Shaping a minibinder against a DUF2911 domain-containing protein

The surface this binder covers combines a greasy helix near the target's N-terminus with loops rich in charged and aromatic side chains. The target is a DUF2911 domain-containing protein from Cytophagales, possibly just one domain of it, and the binder has 82 residues and three helices. Every structure and every effect on binding here is computed, not measured.

Target sequence: MKKPNFTHCSFLLALALLISTATFAQEEKPKSPPATATGEINGATITIDYHAPSARGRVIWGDLVPFGEVWRAGANDATTFETDKDIQIEGETLPAGKYSFFIIPGETESVFIFNSVAKQWGAYDYEESKDVLRVTIPSQQTSTMEEQLVYEVVDDGFEVRWEYGKGKAHIE

Starting binder: QLPKYLRMTEEEFEQRQQEVREAFAQSSAESQEAARRYIERSNRKLEEIRRKGGNSGKAKRAYNRLLRKSYMKLWTNLSIEL

Structure prediction before any mutation:
């Protein structure tokens, strides 16, 4: 198979065709419904707002959500994580506030990212320089398939599960 | 160790490009607008690589790396919403 044509005009045409097909796109509501996970840990109220995509027979981890790449930990708007008090996440302080939440998934470890720009669409505008906190947690495998992405706030932290993957960060 | 966008064969990459076009066409106006802004930024970076490096082997490799990375980001962001 030949390499892509590097001529200036040929490349721009390929991306322009992508843009041109967009001019006739139908408007439709996002398919990933909004959801909220909330709970109280040591007097702090934790609120996670997200859009919950479904697997729909797709391979998620390592395919739809590539390993090693920053992901908005949901669909549509980036997931937000809010706490009304300073908390410790995996032994590191997260000040009270509202953050965008991203994940870098990995086969054995994943990075949970709390970013100061709370409102973002997708991960297109993500800036690492705006991260407030990064914590590394084990990537867990589940035997039960989670068709739709779900967050839960539990008594000692929060979890995200989708397909056969789970990540948990401890909060104190 | 290598990112998936660097490991893909040309055939796999062509399939991914087609999936991006299809996902874009099915996306909401809000999603398309965000993707369009990203495409425009990516195009400017690609043009700069060509402008600075011309047809050198180094410039071609840098161009291909960014092109693949850009399509992978579009693919994940658009496809997950469907």
């Amino acid at each position: 198979m030949k390499k892509p044509n590097f001529t200036h005009c040929s490349f721009l045409l390929a991306l322009a065709l992508l843009i041109s097909t967009a001019t006739f796109a139908q408007e439709e509501k996002p398919k990933s419904p909004p959801a909220t996970a909330t709970g109280e840990i040591n007097g702090a109220t934790i609120t996670i707002d997200y859009h919950a995509p479904s697997a729909r027979g797709r391979v998620i981890w390592g395919d739809l959500v590539p390993f090693g790449e920053v992901w908005r930990a949901g669909a549509n708007d980036a997931t937000t994580f809010e706490t009304d008090k300073d908390i410790q996440i995996e032994g590191e302080t997260l000040p009270a506030g509202k953050y965008s939440f991203f994940i870098i998934p990995g086969e054995t470890e994943s990075v949970f990212i709390f970013n100061s720009v709370a409102k973002q669409w997708g991960a297109y505008d993500y800036e690492e320089s705006k991260d407030v906190l990064r914590v590394t947690i084990p990537s867990q495998q589940t035997s039960t398939m989670e068709e739709q992405l779900v967050y839960e706030v539990v008594d000692d932290g929060f979890e995200v599960r989708w397909e056969y993957g789970k990540g948990k960060a401890h909060i104190e | 160790q290598l990112p998936k966008y660097l490991r893909m064969t040309e055939e796999e990459f062509e399939q991914r490009q087609q999936e991006v076009r299809e996902a874009f066409a099915q996306s909401s106006a809000e999603s398309q607008e965000a993707a369009r802004r990203y495409i425009e930024r990516s195009n400017r970076k690609l043009e700069e690589i060509r402008r600075k490096g011309g047809n050198s082997g180094k410039a071609k490799r840098a161009y291909n790396r960014l092109l693949r990375k850009s399509y992978m980001k579009l693919w994940t962001n658009l496809s997950i919403e469907l």

Each candidate is compared with the template, the best design up to that point. Substitutions are always in the binder.

How do S79E and E81I affect the predicted favourability of binding? In the third helix, Ser79 hydrogen-bonds through its backbone to the target's Arg58, while Glu81 forms a salt bridge with the target's Arg72. Favourability goes down. Glu79 gains a salt bridge to Arg58, but Ile81 makes only glancing contacts, the pose shifts, and the binder's Asn77 loses a hydrogen bond to Arg72. Removing that arginine's charged partner may cost more than the new pair returns.

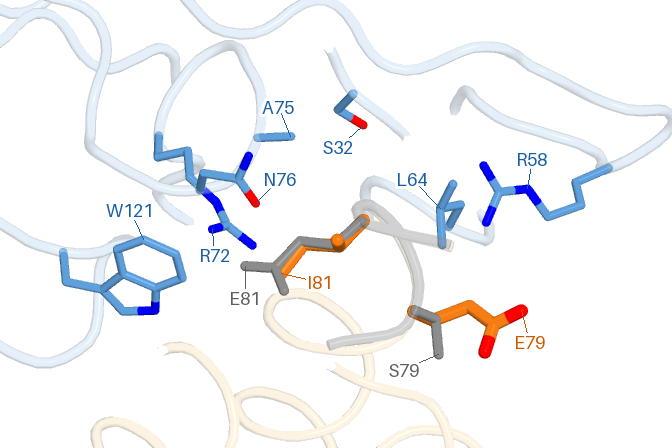
E81I and S79E near the target's Arg58, Arg72 and Asn76, with old side chains gray, new ones orange and target residues blue. In every panel, a dashed line is a polar contact in that particular model; the text goes by what most predictions agree on, which may be fewer bonds.

Would S31L with N77Q change how the binder is predicted to bind? Ser31, in the second helix, rests against the target's Trp121, and Asn77 hydrogen-bonds to the target's Arg72 and Ala123 backbone. Yes, it binds more weakly in the model. Leu31 still meets Trp121 and Gln77 still holds Arg72, but the Ala123 bond disappears. The longer amide may fit poorly between the two loops, though leucine could also contribute.

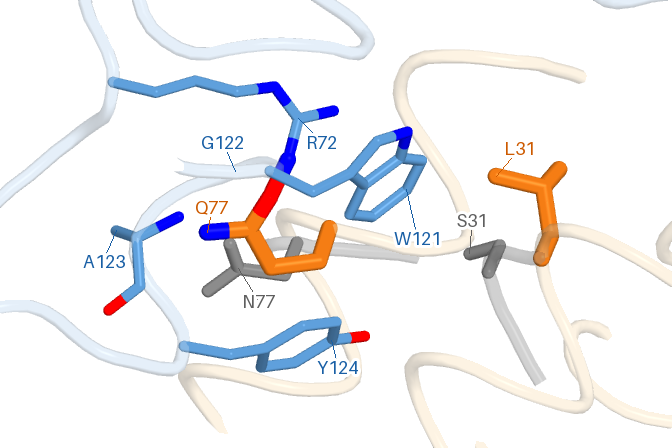
N77Q and S31L with the target's Arg72, Trp121, Ala123 and Tyr124.

Does the E11A variant lose predicted affinity? Glu11, in the first helix, has no lasting contact with the target. No, predicted affinity is preserved. Alanine makes no lasting contact either, so this side chain seems to matter little.

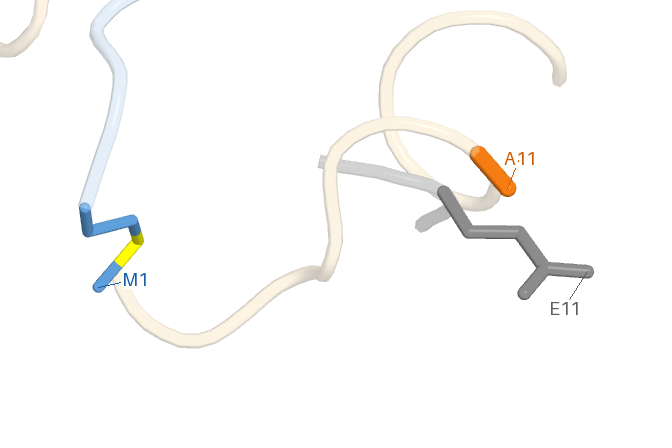
E11A with the target's Met1.

What do W75Y and I80L do to computed binding? Trp75 lies against the target's Asp63 and Leu64, and Ile80 nestles among its Pro53, Leu64, Trp71, Ala75 and Trp162. Binding is essentially unaffected. Tyr75 keeps Leu64, while Leu80 keeps most of the hydrophobic neighbours and adds a backbone bond to the target's Ser32. Similar side chains apparently do similar jobs here.

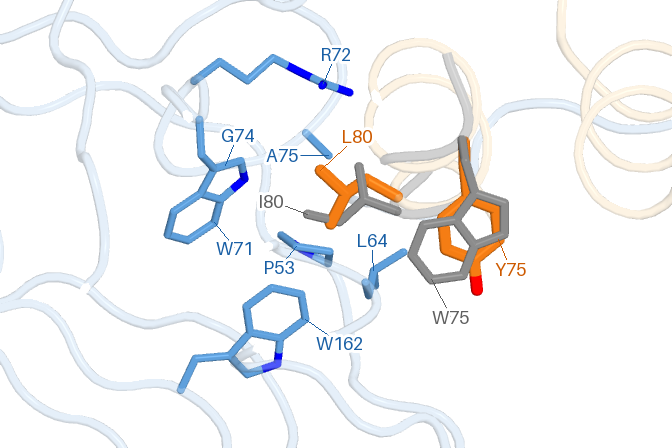
I80L and W75Y with the target's Pro53, Leu64, Trp71 and Trp162.

Would E10W and S79Y alter the expected strength of binding? Glu10, in the first helix, grazes the target's Lys2, and Ser79 has its backbone bond to the target's Arg58. Yes, weaker binding is expected. Trp10 finds no steady partner. Tyr79 reaches the target's Leu64, but the binder's Thr76 and Asn77 lose hydrogen bonds to Leu64 and Arg72, respectively. Asn77 also suffers with Glu79, suggesting that larger residues here disturb their neighbours, although neither is tested alone.

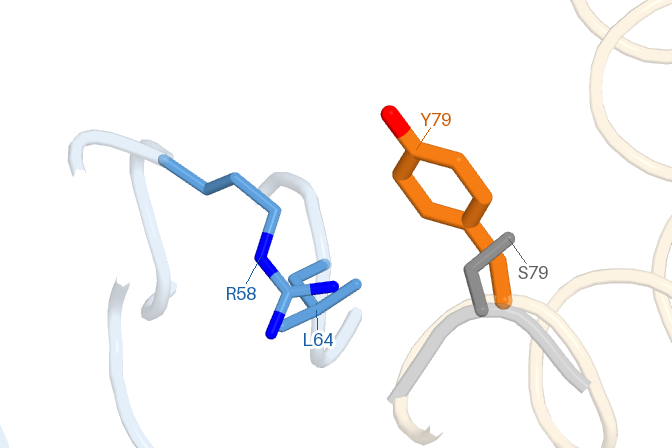
S79Y with the target's Arg58 and Leu64.

Do M72Q and I80T cost the binder predicted affinity? Met72, in the third helix, leans on the target's Pro66, and Ile80 occupies the hydrophobic site around the target's Trp71. No, predicted affinity rises, and this candidate becomes the template. Gln72 keeps Pro66 and hydrogen-bonds to the target backbone at Asp63 and Leu64. Thr80 gives up much of the hydrophobic contact but bonds to the target's Arg72 and, through its backbone, Ser32. Polar groups probably suit these loop edges, though the credit cannot be divided.

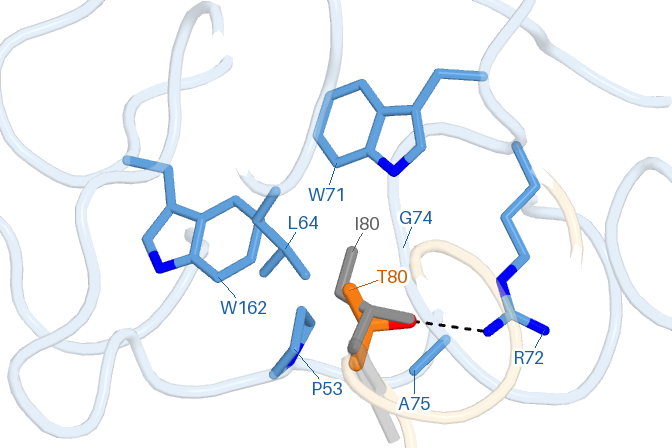
I80T with the target's Pro53, Leu64, Trp71, Arg72 and Trp162.

How does modelled binding respond to K4E and L46A? Lys4, in the N-terminal loop, forms a salt bridge with the target's Asp63, and Leu46, in the second helix, touches the target's Phe11. It becomes far less favourable. Glu4 only brushes the target's Pro66, Ala46 loses contact, and the pose shifts, with the binder's Tyr5 losing its partners. Charge reversal beside an aspartate and lost hydrophobic packing are both plausible causes.

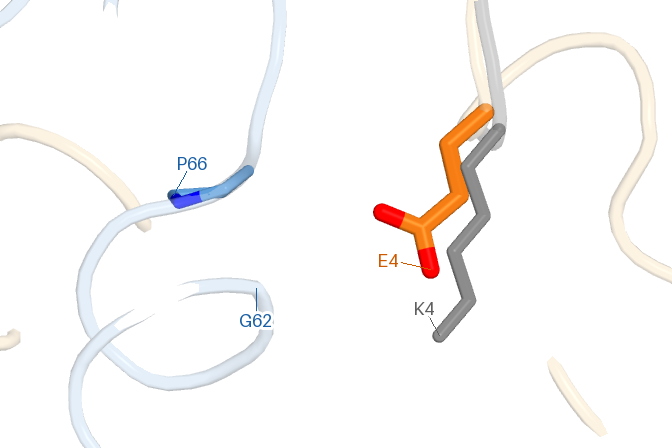
K4E with the target's Gly62 and Pro66, the old binder laid onto the new pose.

Would Y5K and Q26Y make any difference to predicted binding? Tyr5 lies against the target's Pro66 and hydrogen-bonds to its Glu69, while the binder's Gln26, in the first helix, skims the target's Glu28. Yes, binding is predicted to be far weaker. Both new residues make only faint contact, the pose moves, and the binder's Lys4 loses its salt bridge. The aromatic ring at position 5 may help seat the N-terminal loop, although Tyr26 could share the blame.

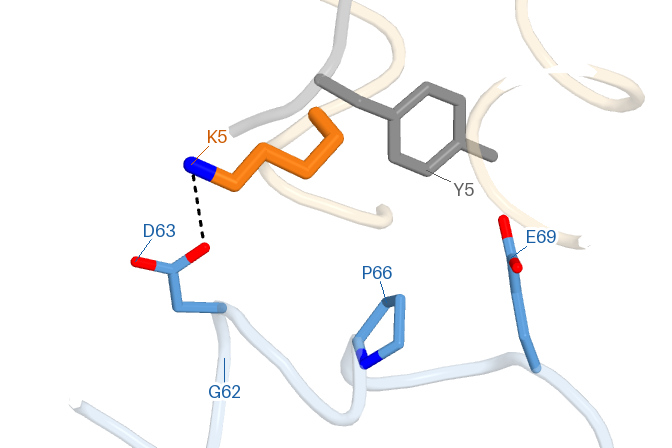
Y5K with the target's Gly62, Asp63, Pro66 and Glu69.

Does E81D lower the computed affinity? Glu81 pairs with the target's Arg72 and contacts its Asn76 and Trp121. No, computed affinity increases, and E81D joins the template. Asp81 retains the salt bridge and a hydrogen bond to Trp121, adds one to the Asn76 backbone, and moves its own backbone bond from the target's Lys31 to Ser32. The shorter side chain likely fits the same charge more snugly into this polar site.

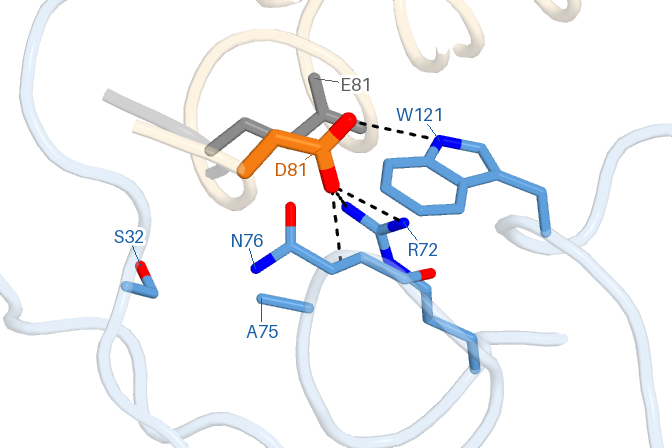
E81D with the target's Ser32, Arg72, Asn76 and Trp121.

How is the predicted favourability of binding affected by L82F? Leu82, the final residue, hydrogen-bonds through its backbone to the target's Ser32 and Arg56. Favourability goes up, and L82F is carried forward. Phe82 keeps the Arg56 bond and lies against the target's Lys29 and Arg56. A flat aromatic ring pairs well with long, positively charged side chains, which probably explains the gain.

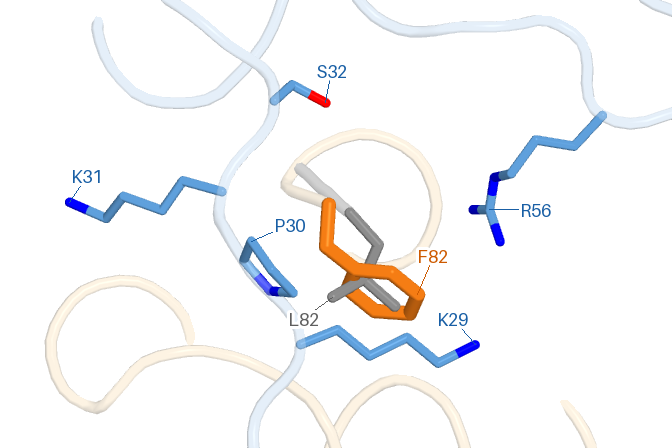
L82F with the target's Lys29, Ser32 and Arg56.

Would A25G leave the binder binding any differently in the model? Ala25, in the first helix, touches the target's Gln26. No, predicted binding is essentially the same. Glycine keeps only a trace of that contact, so the methyl group appears dispensable.

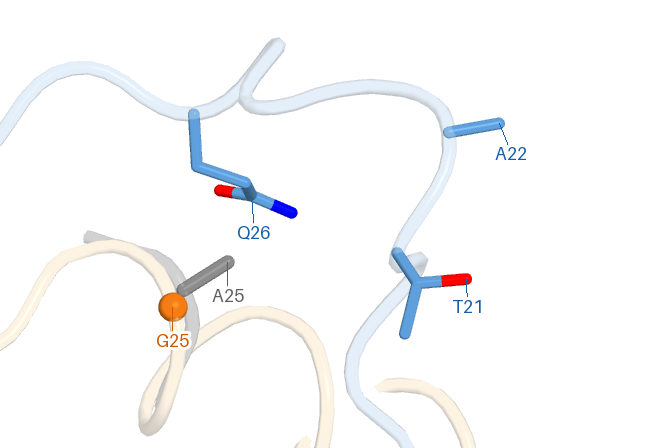
A25G with the target's Thr21, Ala22 and Gln26.

Does the S28N variant lose expected affinity? Ser28, in the loop between the first two helices, lightly brushes the target's Glu28 and Lys31. Yes, the expected loss is large, and the model cannot place the binder reliably. Such faint contacts do not explain this. A small serine may be needed to shape the turn.

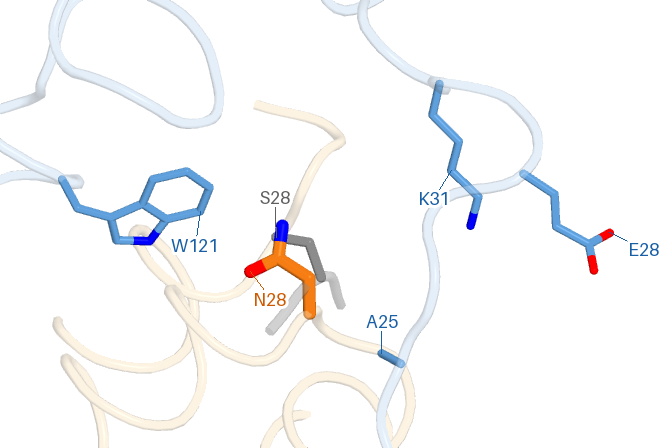
S28N with the target's Ala25, Glu28, Lys31 and Trp121.

What happens to computed binding with A35M and R68H? Ala35, in the second helix, just reaches the target's Tyr124, and Arg68, in the third, has no steady partner. Binding becomes much less favourable. Met35 presses against Tyr124 and His68 stays unengaged. New salt bridges appear elsewhere, but the binder's Ala25 and Gln26 lose hold of the target's Gln26 and Lys29. The extra bulk may displace the end of the first helix, though the contacts leave the cause open.

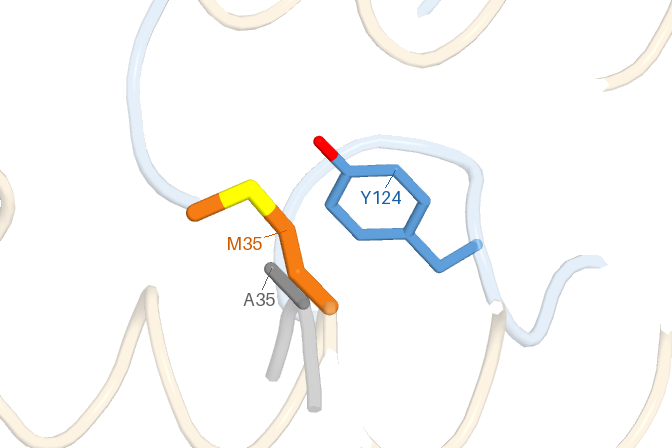
A35M with the target's Tyr124.

Would F24M and E47D change predicted binding? Phe24, in the first helix, rests on the target's Ala22, and Glu47, in the second, grazes the target's Leu12. No, it stays about the same. Neither replacement keeps a steady contact, suggesting that these peripheral interactions contribute little.

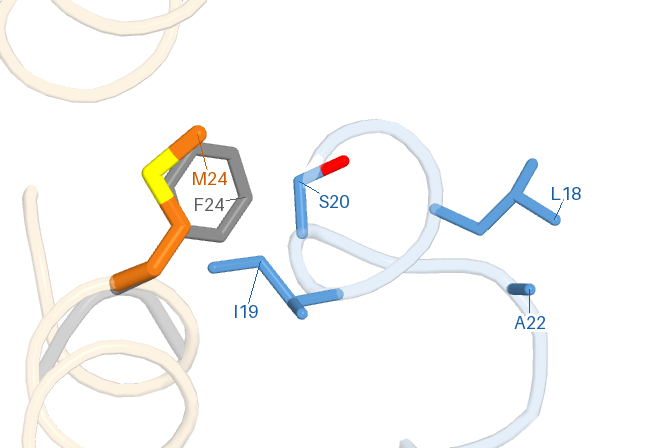
F24M with the target's Leu18, Ile19 and Ala22.

Does R16K sacrifice modelled affinity? Arg16, in the first helix, forms a salt bridge with the target's Asp63 in the starting design but scarcely reaches it in this template. No, modelled affinity is preserved. Lys16 makes no lasting contact, and there was probably little left to lose.

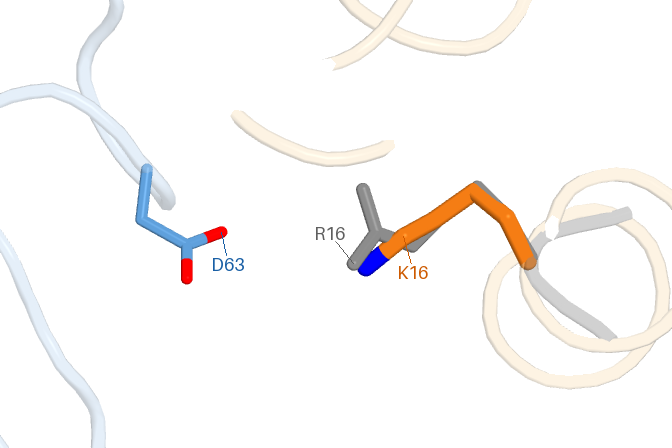
R16K with the target's Asp63.

How do S28V and Q32I affect expected binding? Ser28 sits lightly against the target's Glu28 and Lys31, and Gln32, in the second helix, has no regular partner. Binding becomes far less favourable. Neither new residue engages the target, the pose shifts, and the binder's Lys4 and Tyr5 lose their respective contacts with Asp63 and Pro66. Together with S28N, this suggests that the turn tolerates larger side chains poorly, though Ile32 may add to the loss.

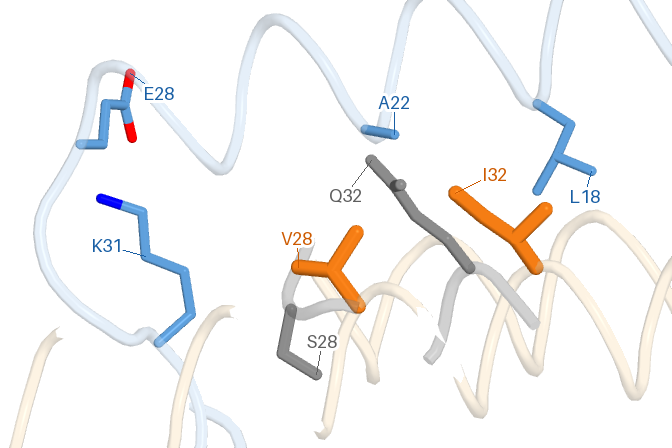
S28V and Q32I with the target's Leu18, Ala22, Glu28 and Lys31.

Would Q32Y alone alter the predicted strength of binding? Gln32 has no steady contact to give up. Yes, weaker binding is predicted. Tyr32 finds no lasting partner either, so the contacts offer no explanation.

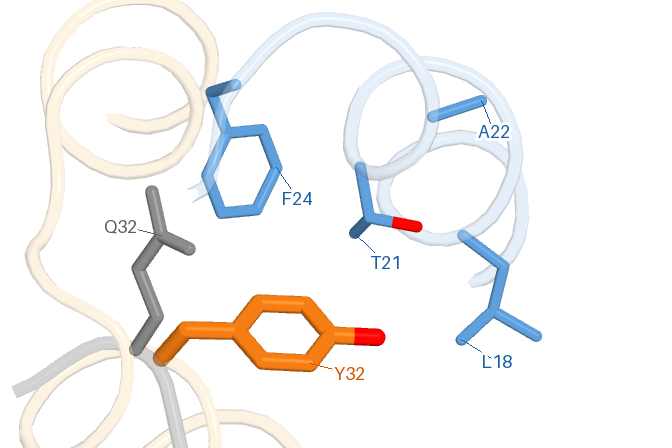
Q32Y with the target's Leu18, Thr21, Ala22 and Phe24.

Does the variant with F24N and S42P lose computed affinity? Phe24 touches the target's Ala22, while Ser42, in the middle of the second helix, makes no steady contact. Yes, the computed loss is large, and no reliable placement emerges. Proline tends to break helices, making it a likely cause. However, although methionine is tolerated at position 24, polar asparagine might not be.

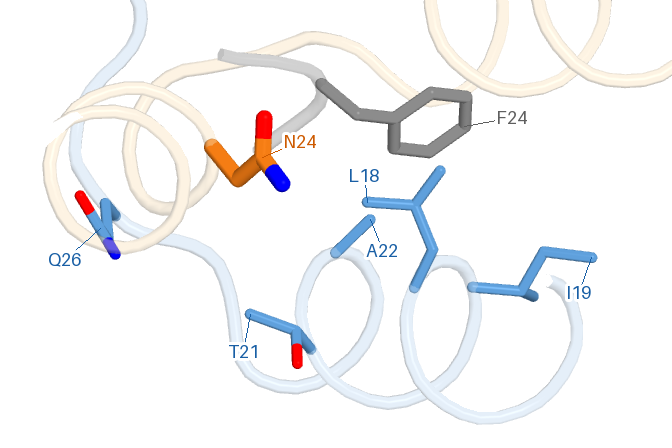
F24N with the target's Leu18, Ile19 and Ala22, the variant laid onto the earlier design's pose.

The best design overall carries M72Q, I80T, E81D and L82F. It is predicted to bind far better than the starting binder, with a confidently modelled interface.

Final binder: QLPKYLRMTEEEFEQRQQEVREAFAQSSAESQEAARRYIERSNRKLEEIRRKGGNSGKAKRAYNRLLRKSYQKLWTNLSTDF

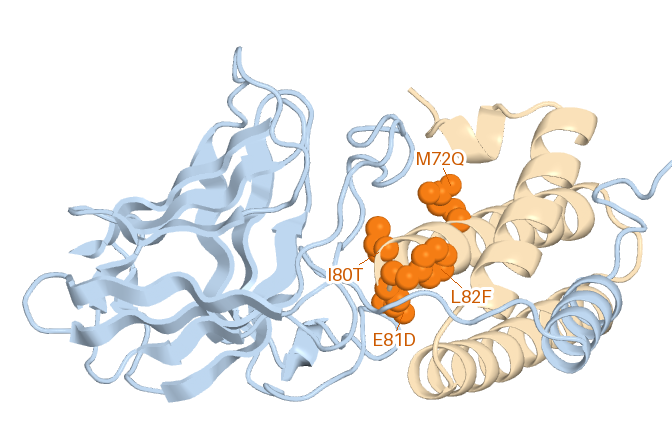
The final complex, with the target pale blue, the binder pale orange and side chains that differ from the start as orange spheres.

The predictions favor a binder whose C-terminal end grips the target's loops with well-sized polar groups. Asn77, Thr80 and Asp81 converge on the target's Arg72, and the short acid at 81 has direct support from a single substitution. So does the aromatic ring at 82, against the target's Lys29 and Arg56. Gln72, favored together with Thr80, bonds to the target backbone at Asp63 and Leu64, while a small serine suits position 79.

Around this core, the predictions favor keeping a positive charge at 4 for the target's Asp63 and tyrosine at 5 for its Pro66 and Glu69. The binder's Ala34, Tyr38, Lys73 and Leu74 surround the target's Tyr124, and Ile39, Leu67 and Tyr71 cover its Phe11, though these positions are untested. Positions 11, 16, 25 and 47 tolerate the substitutions tried. The predictions argue against replacing Ser28 with asparagine or valine and against tyrosine at 32. On the less certain evidence of paired substitutions, they also disfavor removing the charge at 81, lengthening Asn77, adding bulk at 35 or 79, and putting proline in the second helix.